# Substitutions in a minibinder against a Bdellovibrionales antidote protein

The target is a putative addiction module antidote protein from Bdellovibrionales, possibly a single domain of it.

Target sequence: MAKGAEFKKYLSNKLLDPKFAAEYIVSAIEENDSDFLNQALGDVVKAHGIADLAEETGIARQAIYAMTSKKGNPTLQNINKILNAIGLEITIKAKKSAS

Starting binder: MSKEEKIKETAKKIFEIAENGDLTASEKKDKIVKIMEEHGETPEFEEVLFERIKEYKKTKMYLKMLSLFASVLDEFEQ

The predicted pose of the binder on its target:
Amino acid sequence: MAKGAEFKKYLSNKLLDPKFAAEYIVSAIEENDSDFLNQALGDVVKAHGIADLAEETGIARQAIYAMTSKKGNPTLQNINKILNAIGLEITIKAKKSAS
Amino acid sequence: MSKEEKIKETAKKIFEIAENGDLTASEKKDKIVKIMEEHGETPEFEEVLFERIKEYKKTKMYLKMLSLFASVLDEFEQ
């Protein structure tokens, strides 16, 4: 079995649940580390199938791979398209405290 | 030191880094990757790490552990 295959299979199965995927992405956002967030998005897109997401969103497969790599720079538009395709939406709320 | 004891000691070091609130996610990843490279990866070691991650299921750290270790394993996919 390839390195970490059991872990990756476990994680991919969990990420098929939109609620779990949302919490996973939010947790990564809270780390304030863009390379880390890009890779977390990559985990979610791989779990849902990059070919299917490319077809649904109109984003080329190689662009999805590139934007979800640690050096990626995804546009907000492309992030939104991908998230909507997996059953998620972005919302904005005001912070309750100054820090 | 037995193989099992060495694995447990190495896992302890890894999770101390993973729980360190003073480190960024990228810093944690880099440190853990280095330790895993030095230890050498075996199925027994990977099983210990995975079972230890599952112990976080009832904590706020669970999602952070999953994403951190996914990022660590990505460094070994070439």

All structures and binding effects here are model predictions, and experiments might show otherwise.

## Lys57Arg, Leu66Pro, Ala70Ser

Do lysine 57 to arginine, leucine 66 to proline and alanine 70 to serine improve the starting binder's affinity? No, predicted affinity falls sharply, so the start remains the template, the best design so far.

Leu66, in binder helix 4, normally packs against target Phe7, Leu11 and Phe20, while Ala70 and the loop residue Lys57 only graze the target. The mutant has no reliable bound structure. Proline plausibly disrupts the helix, though its effect is not isolated.

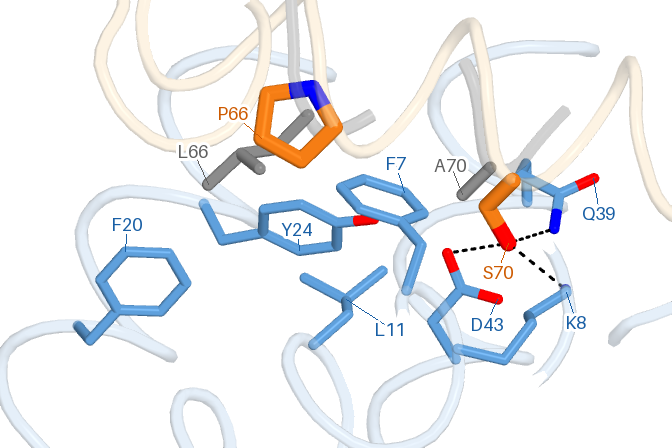
Alanine 70 to serine and leucine 66 to proline near target Phe7, Lys8 and Leu11, with old side chains gray, new ones orange and target residues blue. These views use one predicted model apiece and draw its polar contacts as dashes; only those that persist from model to model count as bonds in the text.

## Tyr62Asn, Leu68Val, Glu75Asp

Do tyrosine 62 to asparagine, leucine 68 to valine and glutamate 75 to aspartate make a stronger binder or a weaker one? A much weaker one, by prediction.

All three shorten helix 4 side chains. Tyr62's hydrogen bond to target Tyr10 disappears, as do Glu75's salt bridge to target Lys70 and Leu68's slight contact with target Phe36. The replacements probably cannot reach.

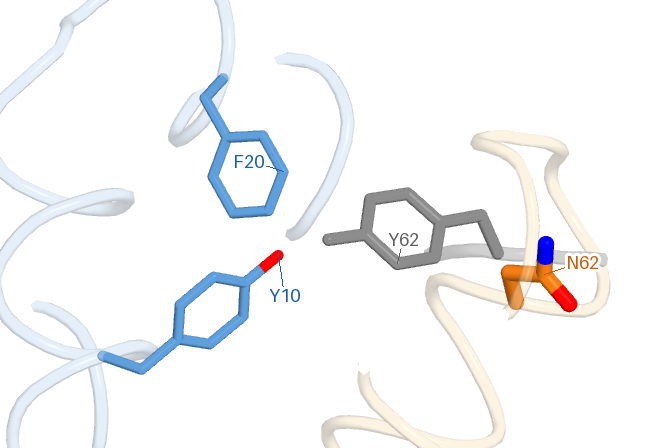
Tyrosine 62 to asparagine beside target Tyr10 and Phe20.

## Glu41Asp, Glu46Met, Leu66Asn

Do glutamate 41 to aspartate, glutamate 46 to methionine and leucine 66 to asparagine hurt binding? Yes, modelled binding suffers.

Asn66 retains only target Leu11 among leucine's partners, and a polar amide likely suits that hydrophobic patch poorly. Met46, in helix 3, cannot keep glutamate's hydrogen bond to the backbone of target Gly4, and loop residue 41 lets go of target Lys3.

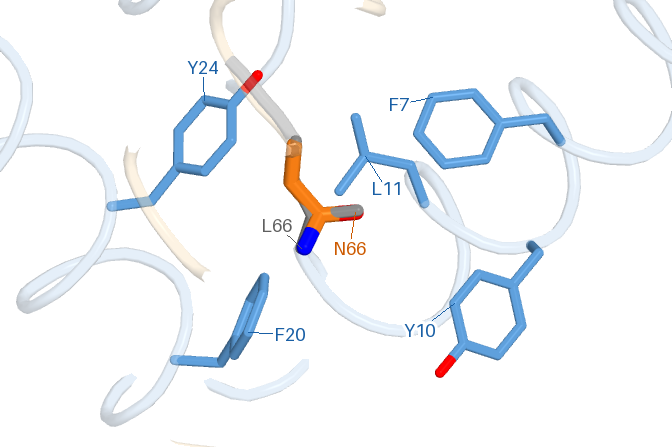
Leucine 66 to asparagine among target Phe7, Leu11 and Phe20.

## Glu46Arg, Phe50Met, Ser67Ala

Is affinity gained with glutamate 46 to arginine, phenylalanine 50 to methionine and serine 67 to alanine? No, predicted affinity is about unchanged, and the template stays.

Ala67 packs against target Tyr24 and Phe36 as serine does, suggesting the hydroxyl is dispensable. In helix 3, Arg46 touches target Gly4 without the hydrogen bond, and Met50 keeps target Phe7 but loses Glu6 and Tyr10. The contacts don't explain why those losses cost so little.

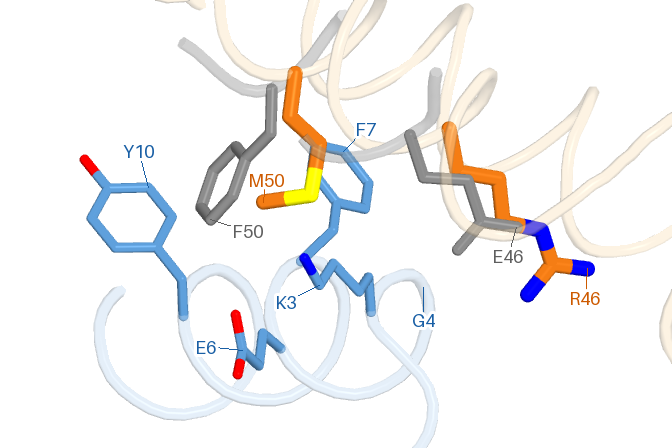
Phenylalanine 50 to methionine and glutamate 46 to arginine near target Gly4, Phe7 and Tyr10.

## Leu66Gly, Phe69Leu, Ser71Thr

With leucine 66 to glycine, phenylalanine 69 to leucine and serine 71 to threonine, is binding stronger or weaker? Far weaker, the prediction says.

No dependable bound arrangement emerges. In the template, Leu66 and Phe69 both cover target Phe7, and Ser71 meets target Phe36. Removing one side chain and shrinking another probably strips helix 4 of much of its hydrophobic grip.

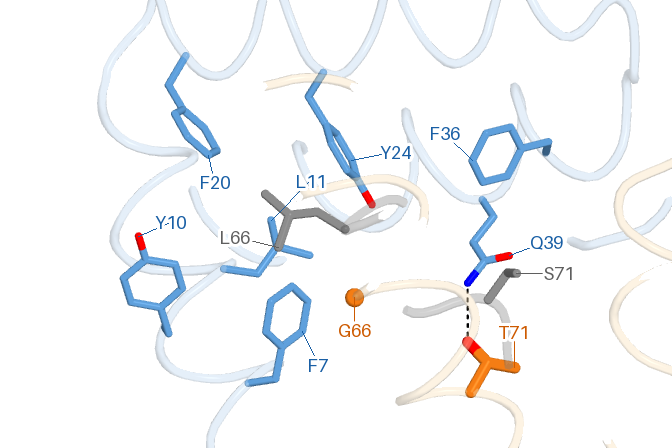
Leucine 66 to glycine and serine 71 to threonine facing target Phe7, Leu11 and Phe36.

## Glu41Phe, Leu66Tyr, Glu75Gln

Is there any harm in glutamate 41 to phenylalanine, leucine 66 to tyrosine and glutamate 75 to glutamine? Yes, predicted binding suffers badly.

The mutant's placement is too uncertain to read contacts from. Tyrosine may fit leucine's site poorly, neutral glutamine cannot form the salt bridge to target Lys70, and phenylalanine removes a negative charge beside target Lys3.

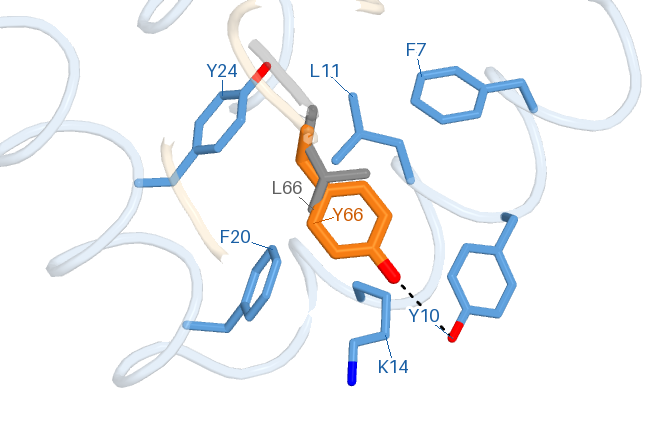
Leucine 66 to tyrosine among target Phe7, Leu11 and Phe20.

## Glu41Leu, Phe69Ile, Phe76Trp

Do glutamate 41 to leucine, phenylalanine 69 to isoleucine and phenylalanine 76 to tryptophan raise affinity? No, they greatly reduce it in the model.

Leu41 still meets target Lys3, Trp76 at the end of helix 4 now packs there too, and Ile69 keeps target Phe7. Elsewhere, binder Lys64 loses its salt bridge to target Glu30, and binder Ser71 leaves target Phe36. These modest changes hardly explain so large a drop.

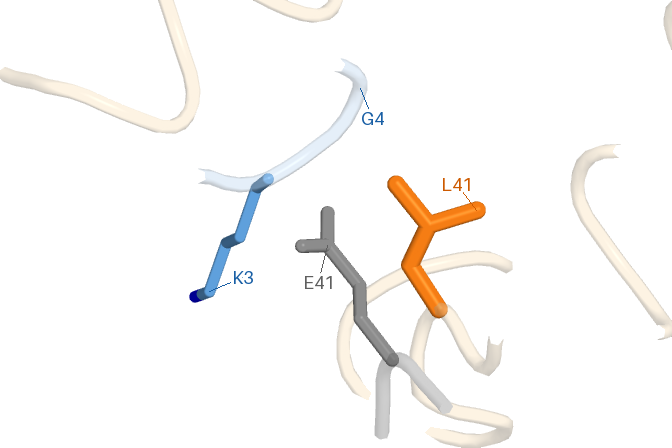
Glutamate 41 to leucine beside target Lys3 and Gly4.

## Thr24Asn, Lys64Asn, Leu66Trp

Which describes the mutant with threonine 24 to asparagine, lysine 64 to asparagine and leucine 66 to tryptophan: stronger or weaker? Much weaker, as computed.

Trp66 extends leucine's contacts to target Lys14 and Tyr24, but Asn64 trades salt bridges with target Glu30 and Glu31 for hydrogen bonds to Ser27 and Glu31. Loop residue 24 and nearby binder Ser26 both release target Asp33. The bulky ring may shift the binder, so touching more need not mean fitting better.

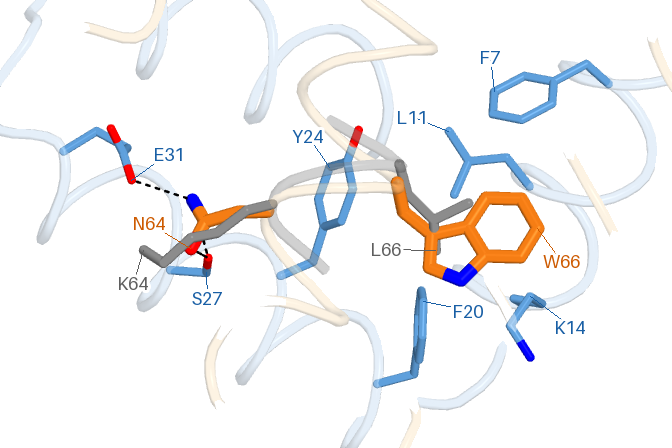
Leucine 66 to tryptophan and lysine 64 to asparagine near target Phe7, Tyr24 and Glu31.

## Glu41Trp, Leu66Ala, Glu77Gln

Does binding suffer with glutamate 41 to tryptophan, leucine 66 to alanine and glutamate 77 to glutamine? Yes, it is predicted to weaken.

Ala66 reaches only target Phe7, probably leaving the hydrophobic patch underfilled. Trp41 leaves target Lys3, and Gln77, in the tail, merely brushes the target. Binder Phe50 and Tyr62 also lose target Tyr10.

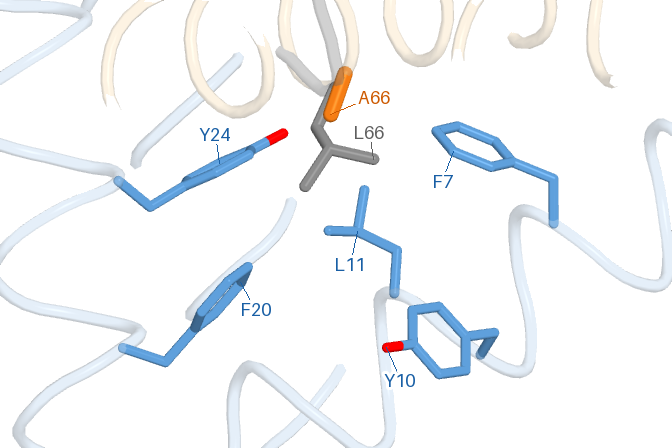
Leucine 66 to alanine facing target Phe7, Leu11 and Phe20.

## Ala25Pro, Pro43Asp, Ala70Ser

Are alanine 25 to proline, proline 43 to aspartate and alanine 70 to serine a gain for affinity? Yes, predicted affinity improves, and all three enter the template.

Where alanine only grazes the target, Ser70 hydrogen-bonds to target Lys8 and Asp43. A small hydroxyl seems well suited to this polar edge of the hydrophobic patch. Pro25, early in helix 2 where proline is easily tolerated, adds target Asp33 to its contacts with Glu31 and Phe36. Binder residue 43 has no lasting contact either way.

Credit cannot be divided, but Ser70's success in this company suggests the earlier mutant containing it suffered from its other substitutions.

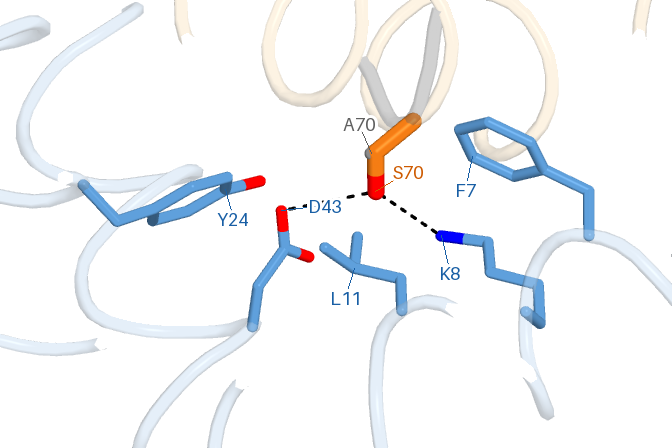
Alanine 70 to serine beside target Lys8 and Asp43.

## Phe50Met, Ser67Pro, Ser70Met

Do phenylalanine 50 to methionine, serine 67 to proline and serine 70 to methionine give a stronger or weaker binder than the new template? A weaker one, in the model.

Met70 packs against target Phe7, Lys8, Leu11 and Asp43 but forfeits serine's hydrogen bonds. Pro67 keeps its contacts yet may strain helix 4. Met50 keeps its partners too, and having appeared in a neutral mutant, it is the less likely cause.

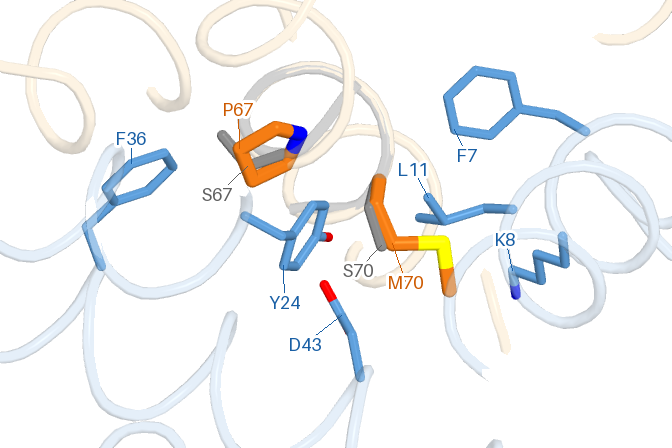
Serine 70 to methionine and serine 67 to proline near target Lys8, Tyr24, Phe36 and Asp43.

## Phe50Gln, Ser67Glu, Asp74Thr

Would phenylalanine 50 to glutamine, serine 67 to glutamate and aspartate 74 to threonine hurt? Yes, binding is expected to weaken.

Gln50 loses target Glu6 and Tyr10, and Thr74, in helix 4, replaces a salt bridge to target Lys8 with a hydrogen bond. Glu67 gains hydrogen bonds to target Ser27 and the Ala28 backbone, but burying a charge against target Tyr24 and Phe36 may cost more than they return.

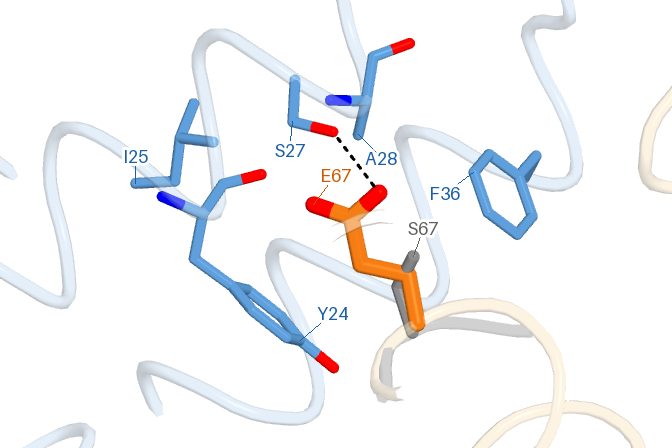
Serine 67 to glutamate among target Tyr24, Ser27, Ala28 and Phe36.

## Ser26Lys, Phe50Trp, Leu73Glu

Does affinity rise with serine 26 to lysine, phenylalanine 50 to tryptophan and leucine 73 to glutamate? No, predicted affinity drops.

Lys26, in helix 2, loses serine's hydrogen bonds to target Asp33, despite offering the opposite charge. Trp50 keeps target Phe7 and Tyr10 but loses Glu6. Glu73 still lies against target Gly4 and Phe7, a nonpolar surface that probably prefers leucine.

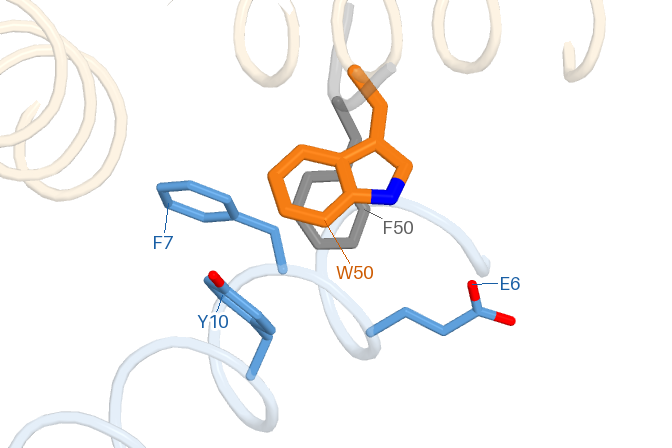
Phenylalanine 50 to tryptophan beside target Glu6, Phe7 and Tyr10.

## Phe45Ile, Thr59Arg, Ser67Gly

Is the binder stronger or weaker with phenylalanine 45 to isoleucine, threonine 59 to arginine and serine 67 to glycine? Stronger, by prediction, and this mutant becomes the template.

Thr59 makes no steady contact, whereas Arg59 reaches from helix 4 to pack on target Phe20 and form a salt bridge with Glu23. Gly67 barely meets target Tyr24 and Phe36, and residue 45 stays off the interface. Binder Lys54 also gains target Tyr10, and binder Lys60 pairs with target Glu30. Arginine offers the clearest explanation, though it is not tested alone.

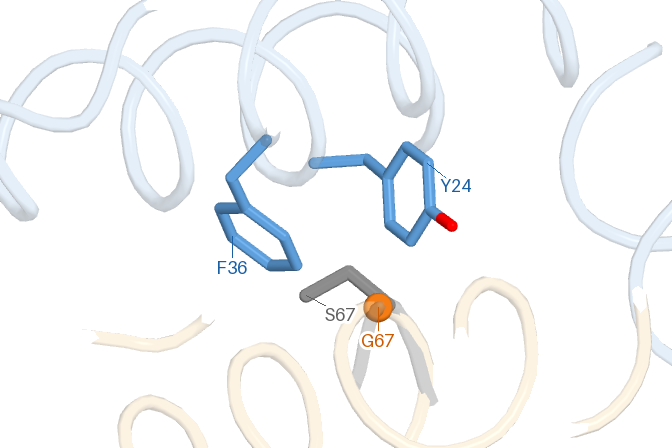
Serine 67 to glycine facing target Tyr24 and Phe36.

## Ser26Thr, Asp43Pro, Ser71Ala

Do serine 26 to threonine, aspartate 43 to proline and serine 71 to alanine damage binding? No, they are essentially neutral in the model, and are not carried forward.

Thr26 keeps a hydroxyl and the hydrogen bonds to target Asp33. Binder positions 43 and 71 only skim the target before and after, so probably little is at stake.

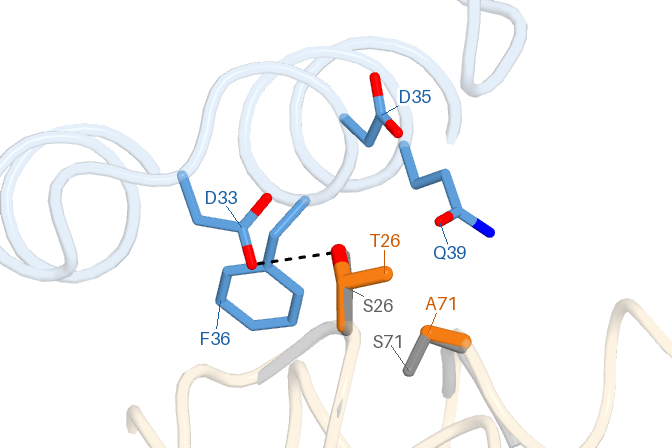
Serine 26 to threonine and serine 71 to alanine near target Asp33, Phe36 and Gln39.

## Tyr62Trp, Phe69Tyr, Glu77Lys

Do tyrosine 62 to tryptophan, phenylalanine 69 to tyrosine and glutamate 77 to lysine add affinity? No, computed affinity is about the same, so the template stands.

Trp62 gives up the hydrogen bond to target Tyr10 but packs on target Lys14 as well as Phe20, perhaps an even trade. Tyr69 keeps a ring against target Phe7, and Lys77 loses only a marginal contact.

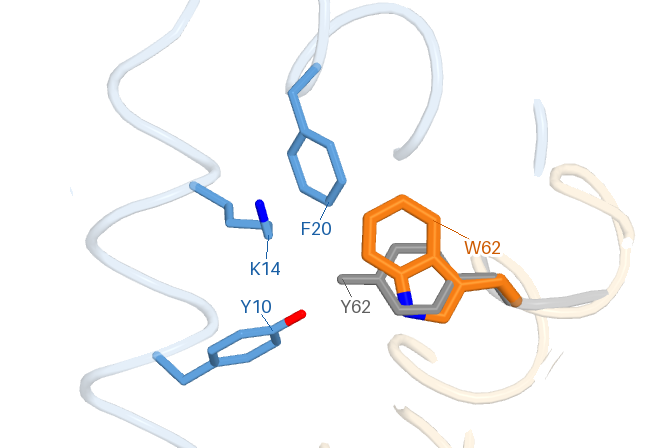
Tyrosine 62 to tryptophan among target Tyr10, Lys14 and Phe20.

## Asp43Trp, Leu63Tyr, Ser70Asn

Do aspartate 43 to tryptophan, leucine 63 to tyrosine and serine 70 to asparagine strengthen or weaken binding? They weaken it, the model predicts.

Asn70 still hydrogen-bonds to target Lys8 and Asp43, though the backbone bond with Lys8 goes. Tyr63 keeps leucine's partners, target Phe20, Glu23 and Tyr24, while Trp43 has no steady contact. Binder Arg59, one turn from Tyr63, loses both its contacts, perhaps displaced by the larger ring.

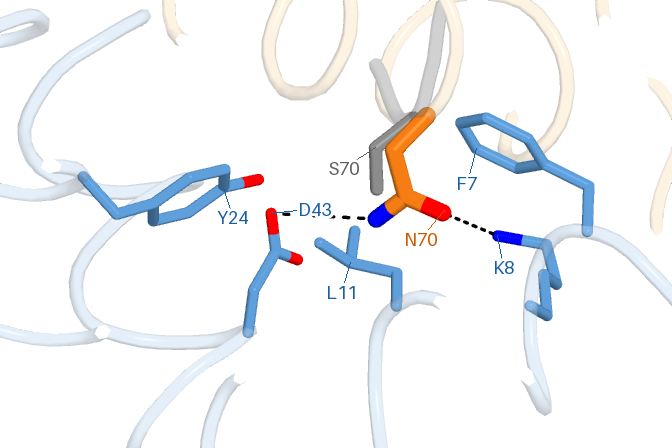
Serine 70 to asparagine among target Phe7, Lys8, Leu11 and Asp43.

## Arg59Val, Leu66Tyr, Asp74Thr

Is binding hurt by arginine 59 to valine, leucine 66 to tyrosine and aspartate 74 to threonine? Yes, predicted binding declines.

Short, uncharged Val59 loses target Phe20 and the Glu23 salt bridge. Tyr66 loses target Leu11, and neighboring binder Tyr62 releases target Tyr10 and Phe20, suggesting crowding. Thr74 again holds target Lys8 by a hydrogen bond alone.

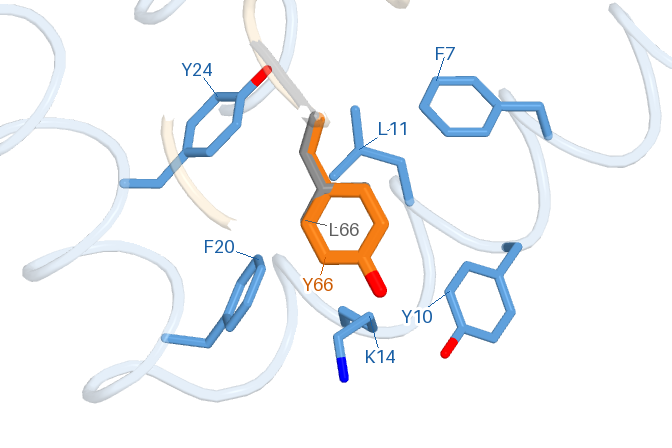
Leucine 66 to tyrosine among target Phe7, Tyr10, Leu11 and Phe20.

## The resulting design

The best design carries Pro25, Asp43, Ile45, Arg59, Gly67 and Ser70. Its interface is confidently modelled, and it is predicted to bind far better than the start.

Final binder: MSKEEKIKETAKKIFEIAENGDLTPSEKKDKIVKIMEEHGETDEIEEVLFERIKEYKKRKMYLKMLGLFSSVLDEFEQ

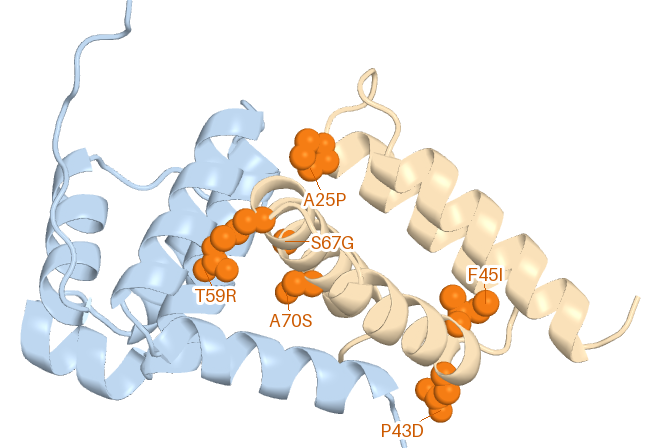
The final complex, with the target pale blue, the binder pale orange and side chains that differ from the start as orange spheres.

## What this target wants

The predictions favor a hydrophobic face on binder helix 4, centered on Leu66 against target Phe7, Tyr10, Leu11 and Phe20. Every mutant replacing that leucine fares worse, although always alongside other substitutions. Around it they favor leucines at 63 and 73, aromatic rings at 62 and 69, phenylalanine or possibly methionine at 50, and a small residue at 67.

At the rim, they favor small hydroxyl side chains: Ser70 for target Lys8 and Asp43, and serine or threonine at 26 for target Asp33, with Pro25 alongside. Binder Arg59, Lys60 and Lys64 complement target Glu23, Glu30 and Glu31, while binder Asp74 and Glu75 pair with target Lys8 and Lys70.

The predictions disfavor proline within helix 4, charges against the hydrophobic surface, larger side chains at 63, 66 or 70, and shortening or neutralizing the residues that form salt bridges.